The surface this antibody Fv covers combines a helical stretch bearing lysines, strands with aromatic side chains, and proline-containing loops. It belongs to small ribosomal subunit protein bS16 from a Cloacimonadota bacterium.

The target sequence is: MIILRLKRGGRKKSPYYKVVAAEKDMKRDGRNVEELGFYHPCANPAAFQLKEDRVAYYLTNGATMSDTVKSLVKKAGIKLPS

The starting heavy and light variable domains are: VH: QVQLVQSGAEVKKPGSSVKVSCRASGGTFSNYAISWVRQAPGQGLEWMGGILVSYGTTHYAQKFQGRVTITADASTSTAYMELSSLRSEDTAVYYCARGSDDIASLLITFADYFHYWGQGTLVTVSS VL: AIRMTQSPSSVSASVGDRVTITCRASQSVGYALAWYQQKPGKAPKLLIYSADDLESGVPSRFSGSGSGTDFTLTISSLQPEDFATYYCQQIKSGEPTFGPGTKVDIK

The predicted pose of the binder on its target:
């Protein structure tokens, strides 16, 4: 029932993203189970952090991912469970 | 579909600068990073740096810090790489490159796989 | 920066041969590794990303394996168009780096 997804914040030209674990059936504004990382493309230098151990934990325990998070996790070098 | 077209070959003297252009078409220019990679004759590939086009943020390889400047002009879908204080060792083919069109390329830093490459620009530095 | 090495530096092979190329990273890169093919006078072409994912349009005779520091590119049955130089690339760090290349020549 857990999904890993992005939550977008910030301004139109200065976006800020959080990677979160959330209950799949909750509304998008519902409480997150855990914040797993962030991406701030407008920082100088651009700031990106992903809690690799926590991502692995949720995936091993049956969490799903949005398509965007799946691509991001793969680019971070995290092996996806089969 | 995505095409990266670079400016023509250049011959430069030691101590001068060169500015190579890379014009993008067939995709969203402002939603991705453009990287620059060079290859000296008979040698391997060397990443120089990149720019997040939407935000103007840059990152340079430690080797090129202080000599390379990467810029972009979203209105013309063109990225530029300028290398200063040229030496004969800077003789190389210079490539621009970028990742895929997916949304994750928008969110990634400058470290990416390069799905699209320009044709290369030969820069020759000789006295 | 993460240093990449490749072996062998060159290999002579015949059409139909199985060719194996290795790549080693100076520290773990997880699965954040790509393989490129480059022919003389041309830009590199992406073959494999995320260590073992085949890029669209790349023949299935190409495969990648490995994780961490040790990676392998395999060409299961070498074809005439496969004579080229092959490079690995890591993207784990903010400064992507390439291996020095492996040249595959006709025997």
């Amino acid at each position: 029932m857990i999904i890993l997804r992005l939550k977008r914040g910030g301004r139109k030209k200065s976006p800020y993203y959080k990677v979160v674990a959330a209950e799949k059936d909750m509304k998008r504004d519902g409480r997150n189970v855990e914040e797993l990382g962030f991406y701030h493309p407008c920082a100088n230098p651009a700031a990106f952090q992903l809690k690799e151990d926590r991502v692995a934990y949720y995936l091993t325990n049956g969490a799903t991912m949005s398509d965007t998070v799946k691509s991001l996790v793969k680019k971070a070098g995290i092996k996806l469970p089969s | 579909q995505v095409q990266l077209v670079q400016s023509g070959a250049e011959v430069k003297k030691p101590g001068s600068s060169v500015k190579v252009s890379c014009r993008a078409s067939g995709g969203t220019f402002s939603n991705y990073a453009i990287s620059w990679v060079r290859q000296a004759p008979g040698q391997g590939l060397e990443w120089m740096g990149g720019i997040l086009v939407s935000y103007g943020t840059t990152h340079y390889a430690q080797k090129f810090q202080g000599r390379v400047t990467i810029t972009a002009d979203a209105s013309t879908s063109t990225a530029y790489m300028e290398l200063s204080s040229l030496r004969s060792e800077d003789t190389a083919v210079y490539y621009c490159a970028r990742g895929s069109d997916d949304i994750a390329s928008l969110l990634i830093t400058f470290a990416d796989y390069f799905h699209y490459w320009g044709q290369g620009t030969l820069v020759t530095v000789s006295s | 920066a993460i240093r990449m090495t490749q072996s062998p530096s060159s290999v002579s092979a015949s059409v139909g041969d199985r060719v194996t190329i290795t790549c080693r990273a100076s520290q773990s890169v997880g699965y954040a590794l790509a393989w490129y093919q480059q022919k003389p006078g041309k830009a590199p072409k992406l073959l494999i990303y995320s260590a073992d994912d085949l890029e669209s349009g790349v023949p299935s005779r190409f495969s990648g394996s490995g994780s961490g520091t040790d990676f392998t590119l395999t060409i299961s049955s070498l074809q005439p168009e496969d004579f080229a130089t092959y490079y690995c690339q890591q993207i784990k760090s903010g400064e992507p780096t390439f291996g020095p290349g492996t040249k595959v020549d006709i025997k």

The structures and effects on binding described here are a prediction model's presumably reasonable guesses, not measurements. Binder residues are marked heavy or light, and numbering runs sequentially along each chain instead of following an antibody scheme. Each step makes one swap in the running best, which is initially the starting design.

In CDR-H3, heavy D112 forms a salt bridge with target K75. What does heavy D112G do?

It is expected to reduce affinity, so the starting design stays. The variant cannot be placed reliably on the target, but glycine has no charge to offer the lysine, which is a likely cost.

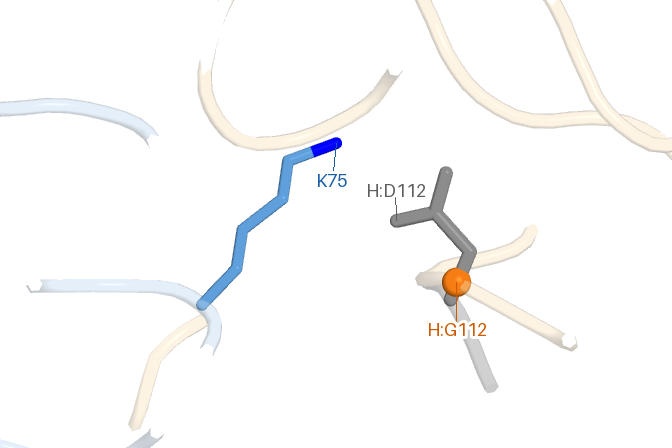
Heavy D112G is laid onto the earlier pose beside target K75, with the old side chain gray, the new residue orange and the target blue. Throughout, dashed lines are the polar contacts of just the one model drawn; the text counts only contacts that most of the models share.

Heavy Y55, in CDR-H2, rests against target P15, P41 and C42. How does the larger ring of heavy Y55W fare?

Affinity is expected to fall, and tyrosine stays. No dependable pose emerges, though tryptophan may be too bulky to lie against these prolines as tyrosine does.

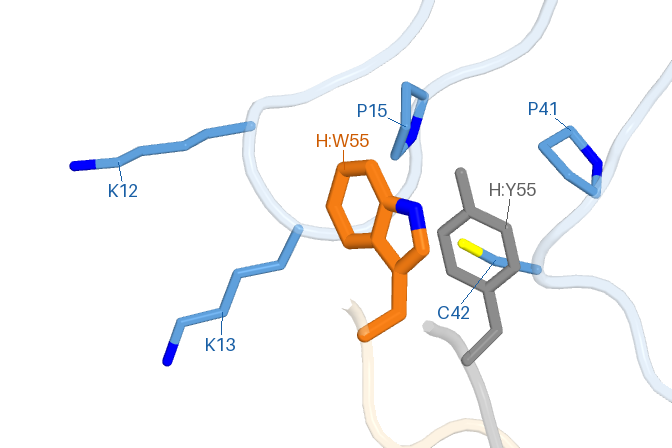
Heavy Y55W is shown with target K12, K13, P15, P41 and C42.

What if heavy Y55R replaces that same proline-facing ring with a positive charge?

This swap is also expected to reduce affinity and is dropped. Its contacts are uncertain, but a flexible, charged arginine is plausibly a poor substitute for a flat ring on a largely nonpolar patch.

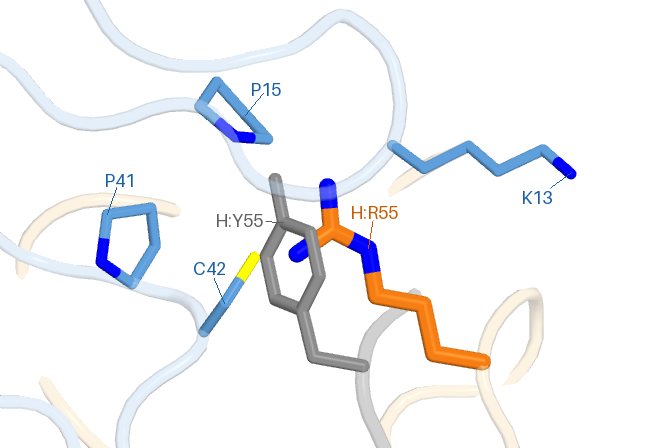
Heavy Y55R appears beside target K13, P15, P41 and C42.

Heavy I103, in CDR-H3, leans on target T68. Does moving its branch point with heavy I103L matter?

Expected affinity is about the same, and the running best keeps isoleucine. The new pose is unresolved, although two similarly sized nonpolar side chains may well serve alike here.

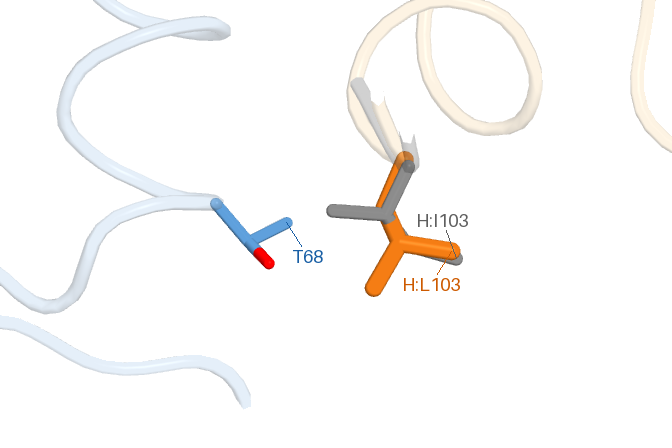
Heavy I103L is shown near target T68.

Heavy L52, in CDR-H2, only grazes target Y39, P41 and A46. What follows from heavy L52F?

The expected result is reduced affinity, so leucine remains. With no trustworthy pose, crowding by the rigid ring is only a possible explanation.

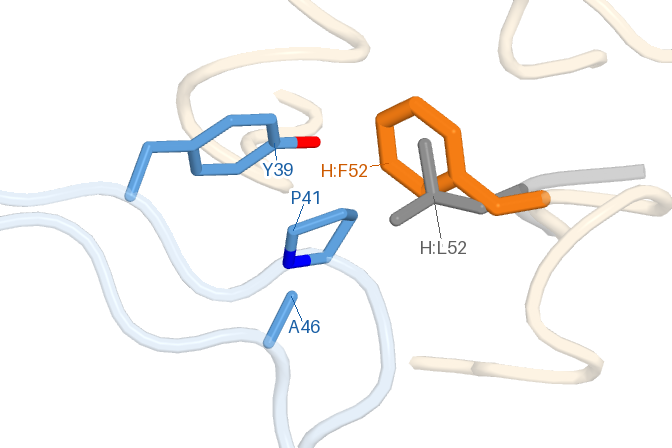
Heavy L52F is laid onto the earlier pose, near target Y39, P41 and A46.

How does heavy D112Y, which puts an aromatic ring in place of the acid paired with target K75, affect the design?

It is expected to reduce affinity and is set aside. Where the ring would sit is unclear, but a neutral tyrosine cannot reproduce the salt bridge.

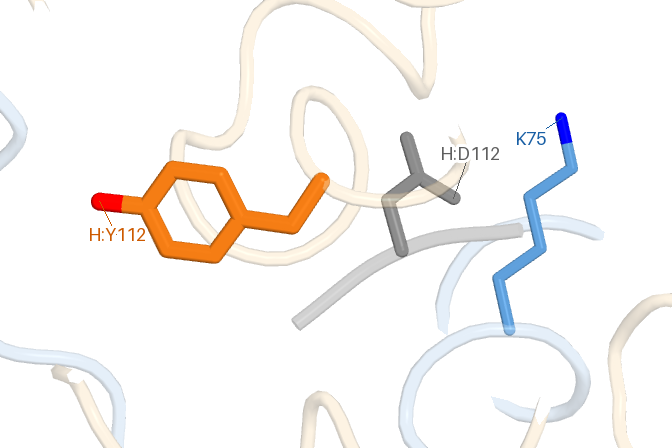
Heavy D112Y appears with target K75.

Heavy D112N keeps nearly the shape of the aspartate that pairs with target K75. What does the amide do?

Again, affinity is expected to drop, and aspartate stays. The variant's contacts are unsettled, yet a loss from so similar a shape suggests that the negative charge matters.

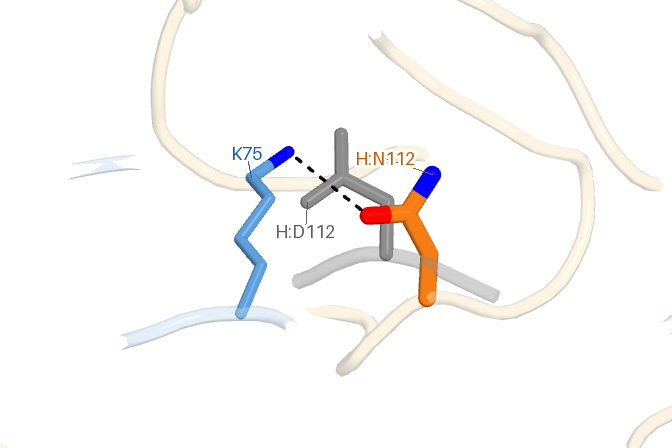
Heavy D112N is drawn beside target K75.

Light Y31, in CDR-L1, lies against target G77 and K79 and shares a backbone-to-backbone hydrogen bond with G77. What happens with light Y31T?

The swap is expected to enhance affinity and enters the running best. Threonine keeps the backbone bond and the contact with target K79. The ring appears dispensable, and a compact residue may fit this loop more easily, though the contacts do not clearly explain the gain.

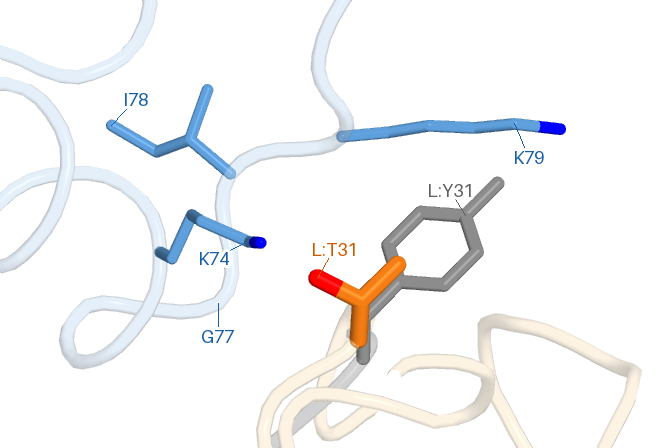
Light Y31T is shown with target K74, G77, I78 and K79.

Heavy Y55 now sits against target P41 and C42. How does heavy Y55N compare?

Reduced affinity is expected, so the swap is not kept. Asparagine makes no lasting target contact, and heavy T57 loses its hydrogen bond to the backbone of target P41. Taken with tryptophan and arginine, this suggests that tyrosine's particular size and shape help seat CDR-H2.

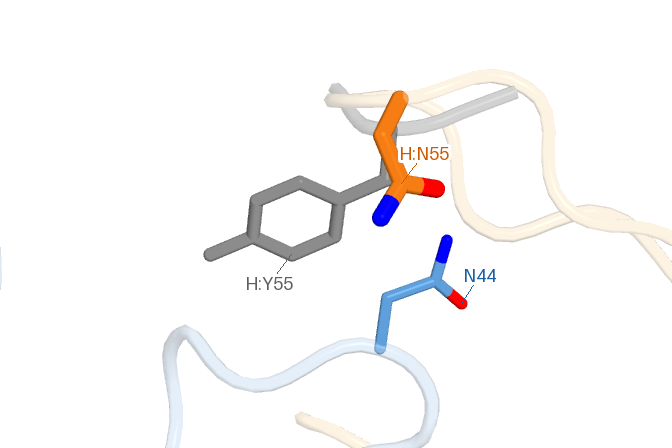
Heavy Y55N appears near target N44, with the old binder laid onto the new pose.

Light D53, in CDR-L2, makes a salt bridge with target K74. What comes of reversing its charge with light D53R?

This is expected to reduce affinity greatly, and aspartate is retained. No reliable pose is available, but repulsion between the arginine and the target's nearby lysines is a reasonable inference.

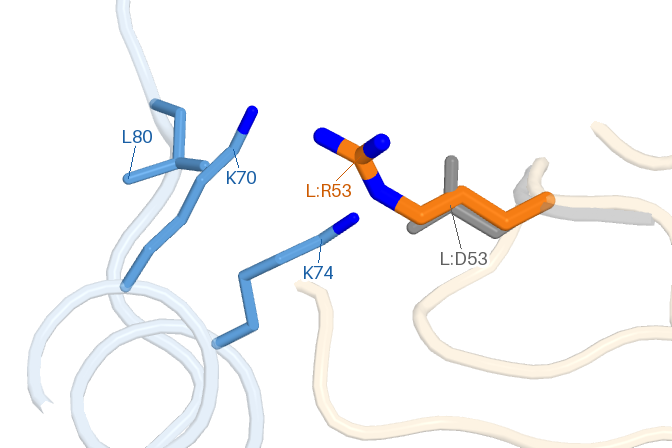
Light D53R is laid onto the earlier pose, beside target K70, K74 and L80.

Heavy L107, in CDR-H3, nestles among target L6, Y17, Y39 and L72. What does the polar swap heavy L107N bring?

It is expected to leave affinity roughly unchanged, and leucine stays. Asparagine gives up that packing and shows a backbone hydrogen bond to target Y39. The bond may offset the loss, but the contacts do not fully explain this tolerance.

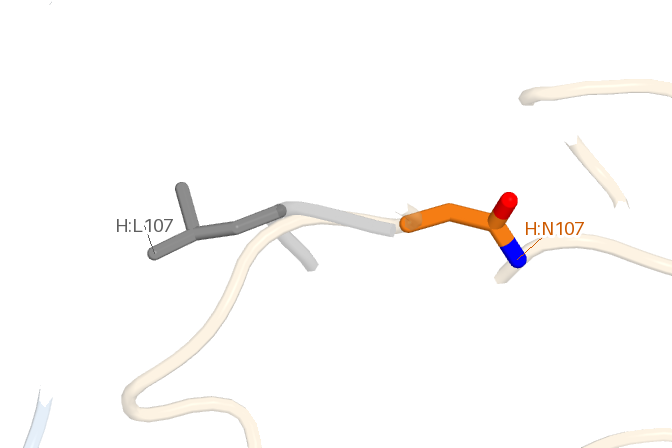
Heavy L107N is shown with the old binder laid onto the new pose and no target residue close enough to draw.

Its neighbor heavy L106 hydrogen-bonds to target Y39 through the backbone. What if heavy L106G removes the side chain?

Enhanced affinity is expected, and glycine is carried forward. It only brushes target Y39, but heavy D101 gains a hydrogen bond to target S71 and a salt bridge with K75, while heavy S105 gains a backbone hydrogen bond to target T68. Glycine's flexibility probably lets CDR-H3 settle against the helix.

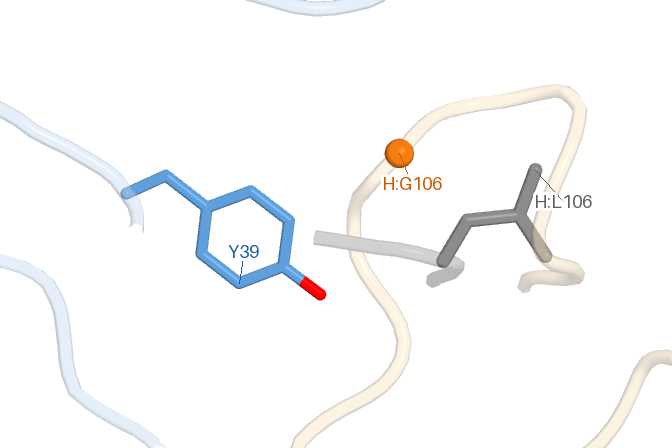
Heavy L106G is drawn with target Y39.

With glycine beside it, heavy L107 touches target T68 and L72 and makes a backbone hydrogen bond to K75. How does heavy L107I fare?

It is expected to enhance affinity and joins the running best. Isoleucine contacts target Y39, S71, L72 and K75, with backbone hydrogen bonds to S71 and K75. Branching nearer the backbone seems to suit this space between strand and helix, even though the heavy S105 bond to target T68 and the light D53 bridge to target K74 are lost.

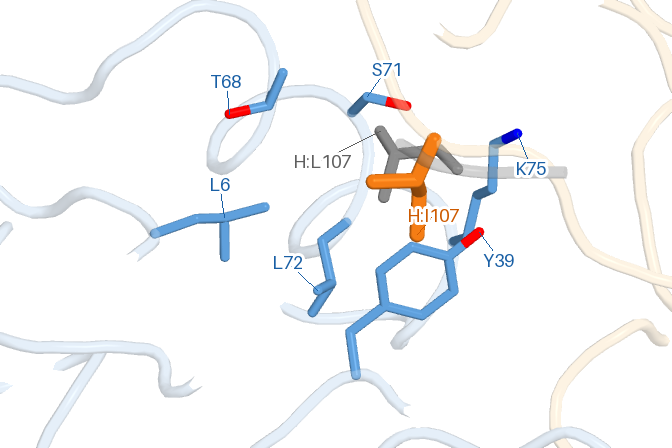
Heavy L107I sits among target L6, Y39, T68, S71, L72 and K75.

What does heavy I107Y do to this fit against target Y39, S71, L72 and K75?

Affinity is expected to decline, so isoleucine stays. Tyrosine reaches target F48 but loses the S71 contact and both backbone bonds. Heavy H59, T109 and F110 also come away from target P45, F48 and A46, respectively, although the light D53 bridge returns. The large ring probably displaces neighboring parts of the binder.

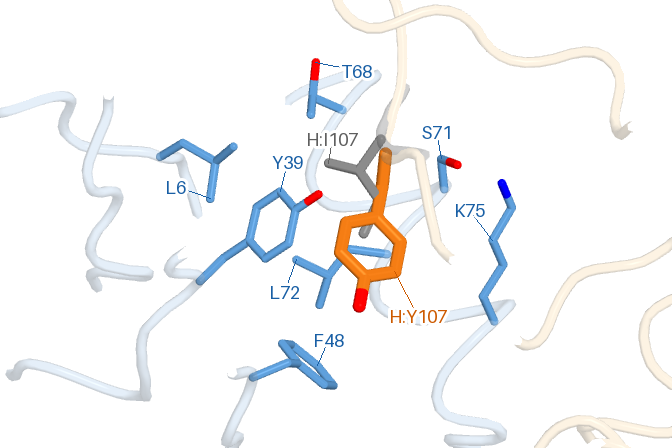
Heavy I107Y appears with target L6, Y39, F48, T68, S71, L72 and K75.

Heavy D101, in CDR-H3, hydrogen-bonds to target S71 and forms a salt bridge with K75. What is the effect of heavy D101N?

The swap is expected to reduce affinity and is discarded. Asparagine hydrogen-bonds to both residues, but the charge pairing is gone, as is the packing of heavy I107 on target S71 and of heavy D112 on target K75. A new heavy T109 contact with that lysine and the restored light D53 bridge apparently cannot compensate.

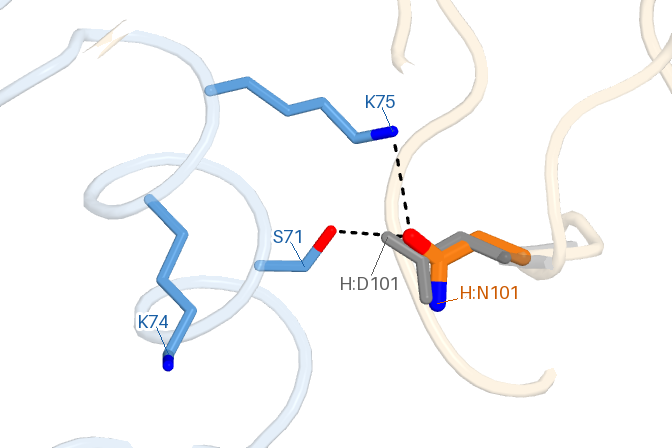
Heavy D101N is shown beside target S71, K74 and K75.

Heavy D112 now presses against target K75 as well as pairing with its charge. How does heavy D112Q compare?

A large reduction in affinity is expected, leaving the running best unchanged. Glutamine scarcely meets the lysine. Heavy D101 and I107 lose their hydrogen bonds to target S71, and heavy T57 leaves target C42, while the light D53 bridge reappears. The aspartate seems to anchor more than its own contact.

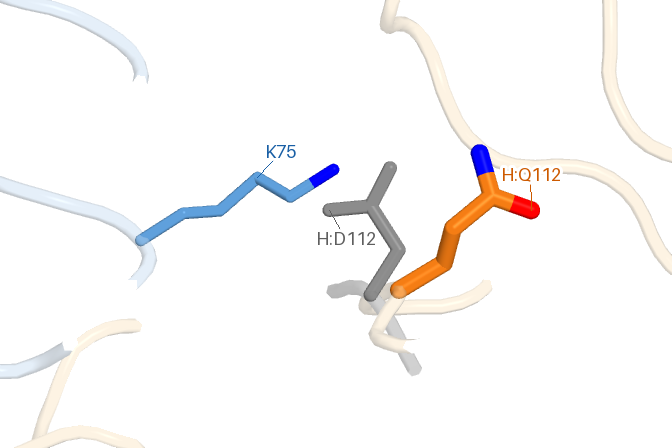
Heavy D112Q is drawn near target K75.

And if heavy D112S offers target K75 a small hydroxyl in place of the salt-bridging acid?

This too is expected to reduce affinity sharply, and aspartate stays. Serine hardly reaches the lysine, and the contacts lost and gained elsewhere match those with glutamine. Every replacement tried here is neutral, so missing charge is the likeliest common cause.

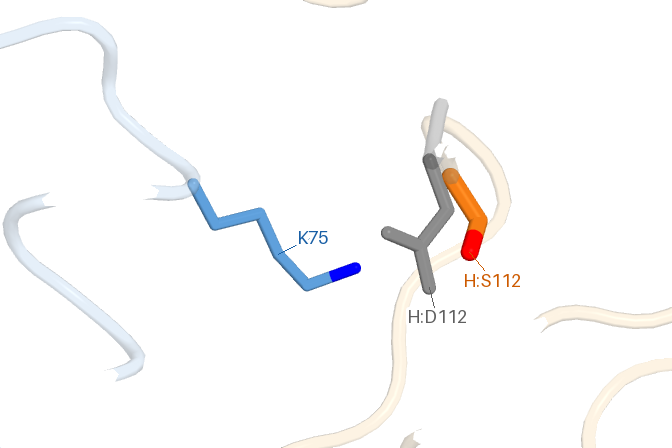
Heavy D112S appears beside target K75.

Heavy G106 just skims target D67, T68 and S71. What happens when heavy G106F adds an aromatic side chain?

Expected affinity falls steeply, so glycine remains. Phenylalanine lies against target Y17 and makes a backbone hydrogen bond to Y39. Heavy I103 and A104 meet target T68 and S71, and the light D53 bridge returns. However, heavy D101 loses its bonds to target S71 and K75, and heavy I107 loses its backbone bond to target S71. Like leucine, the ring probably holds the loop in a less favorable arrangement.

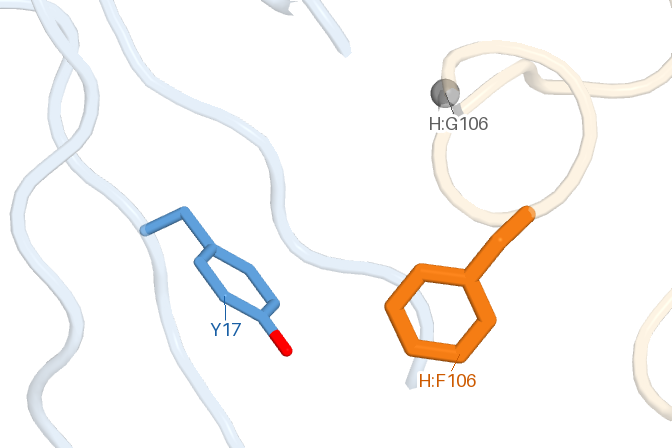
Heavy G106F is shown near target Y17, with the old binder laid onto the new pose.

The best design overall carries light Y31T, heavy L106G and heavy L107I. Together they are expected to enhance affinity greatly over the start, with an interface predicted at moderate confidence.

Its sequence is: VH: QVQLVQSGAEVKKPGSSVKVSCRASGGTFSNYAISWVRQAPGQGLEWMGGILVSYGTTHYAQKFQGRVTITADASTSTAYMELSSLRSEDTAVYYCARGSDDIASGIITFADYFHYWGQGTLVTVSS VL: AIRMTQSPSSVSASVGDRVTITCRASQSVGTALAWYQQKPGKAPKLLIYSADDLESGVPSRFSGSGSGTDFTLTISSLQPEDFATYYCQQIKSGEPTFGPGTKVDIK

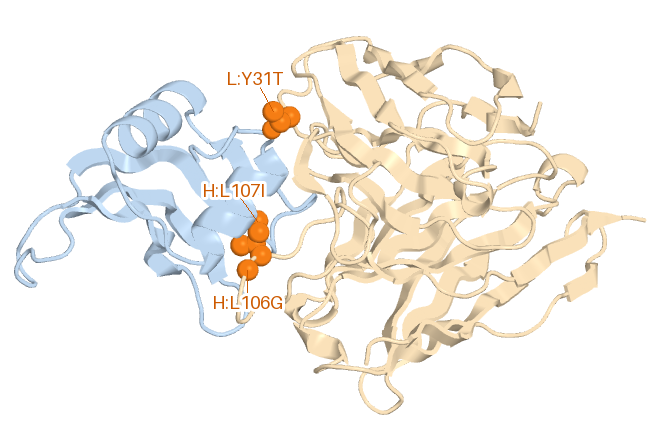
The whole final complex shows the target in pale blue, the binder in pale orange and the changed side chains as orange spheres.

For this target, the predictions favor aspartates at heavy 101 and 112, both paired with target K75. They favor glycine at heavy 106 and isoleucine at heavy 107, which appear to fit CDR-H3 between target Y39 and the helix. On the flanks, they prefer tyrosine at heavy 55 against target P15, P41 and C42, and a compact threonine at light 31 beside target G77 and K79. Light D52 and K92 add salt bridges to target K79 and E52, though no swap tests them.

The predictions disfavor neutralizing either heavy-chain aspartate, replacing heavy Y55, and placing aromatic bulk at heavy 52, 106 or 107. They also disfavor a positive charge at light 53, even though its salt bridge seems dispensable. Above all, they favor preserving the bonds around target S71 and K75 over adding contacts that disturb them.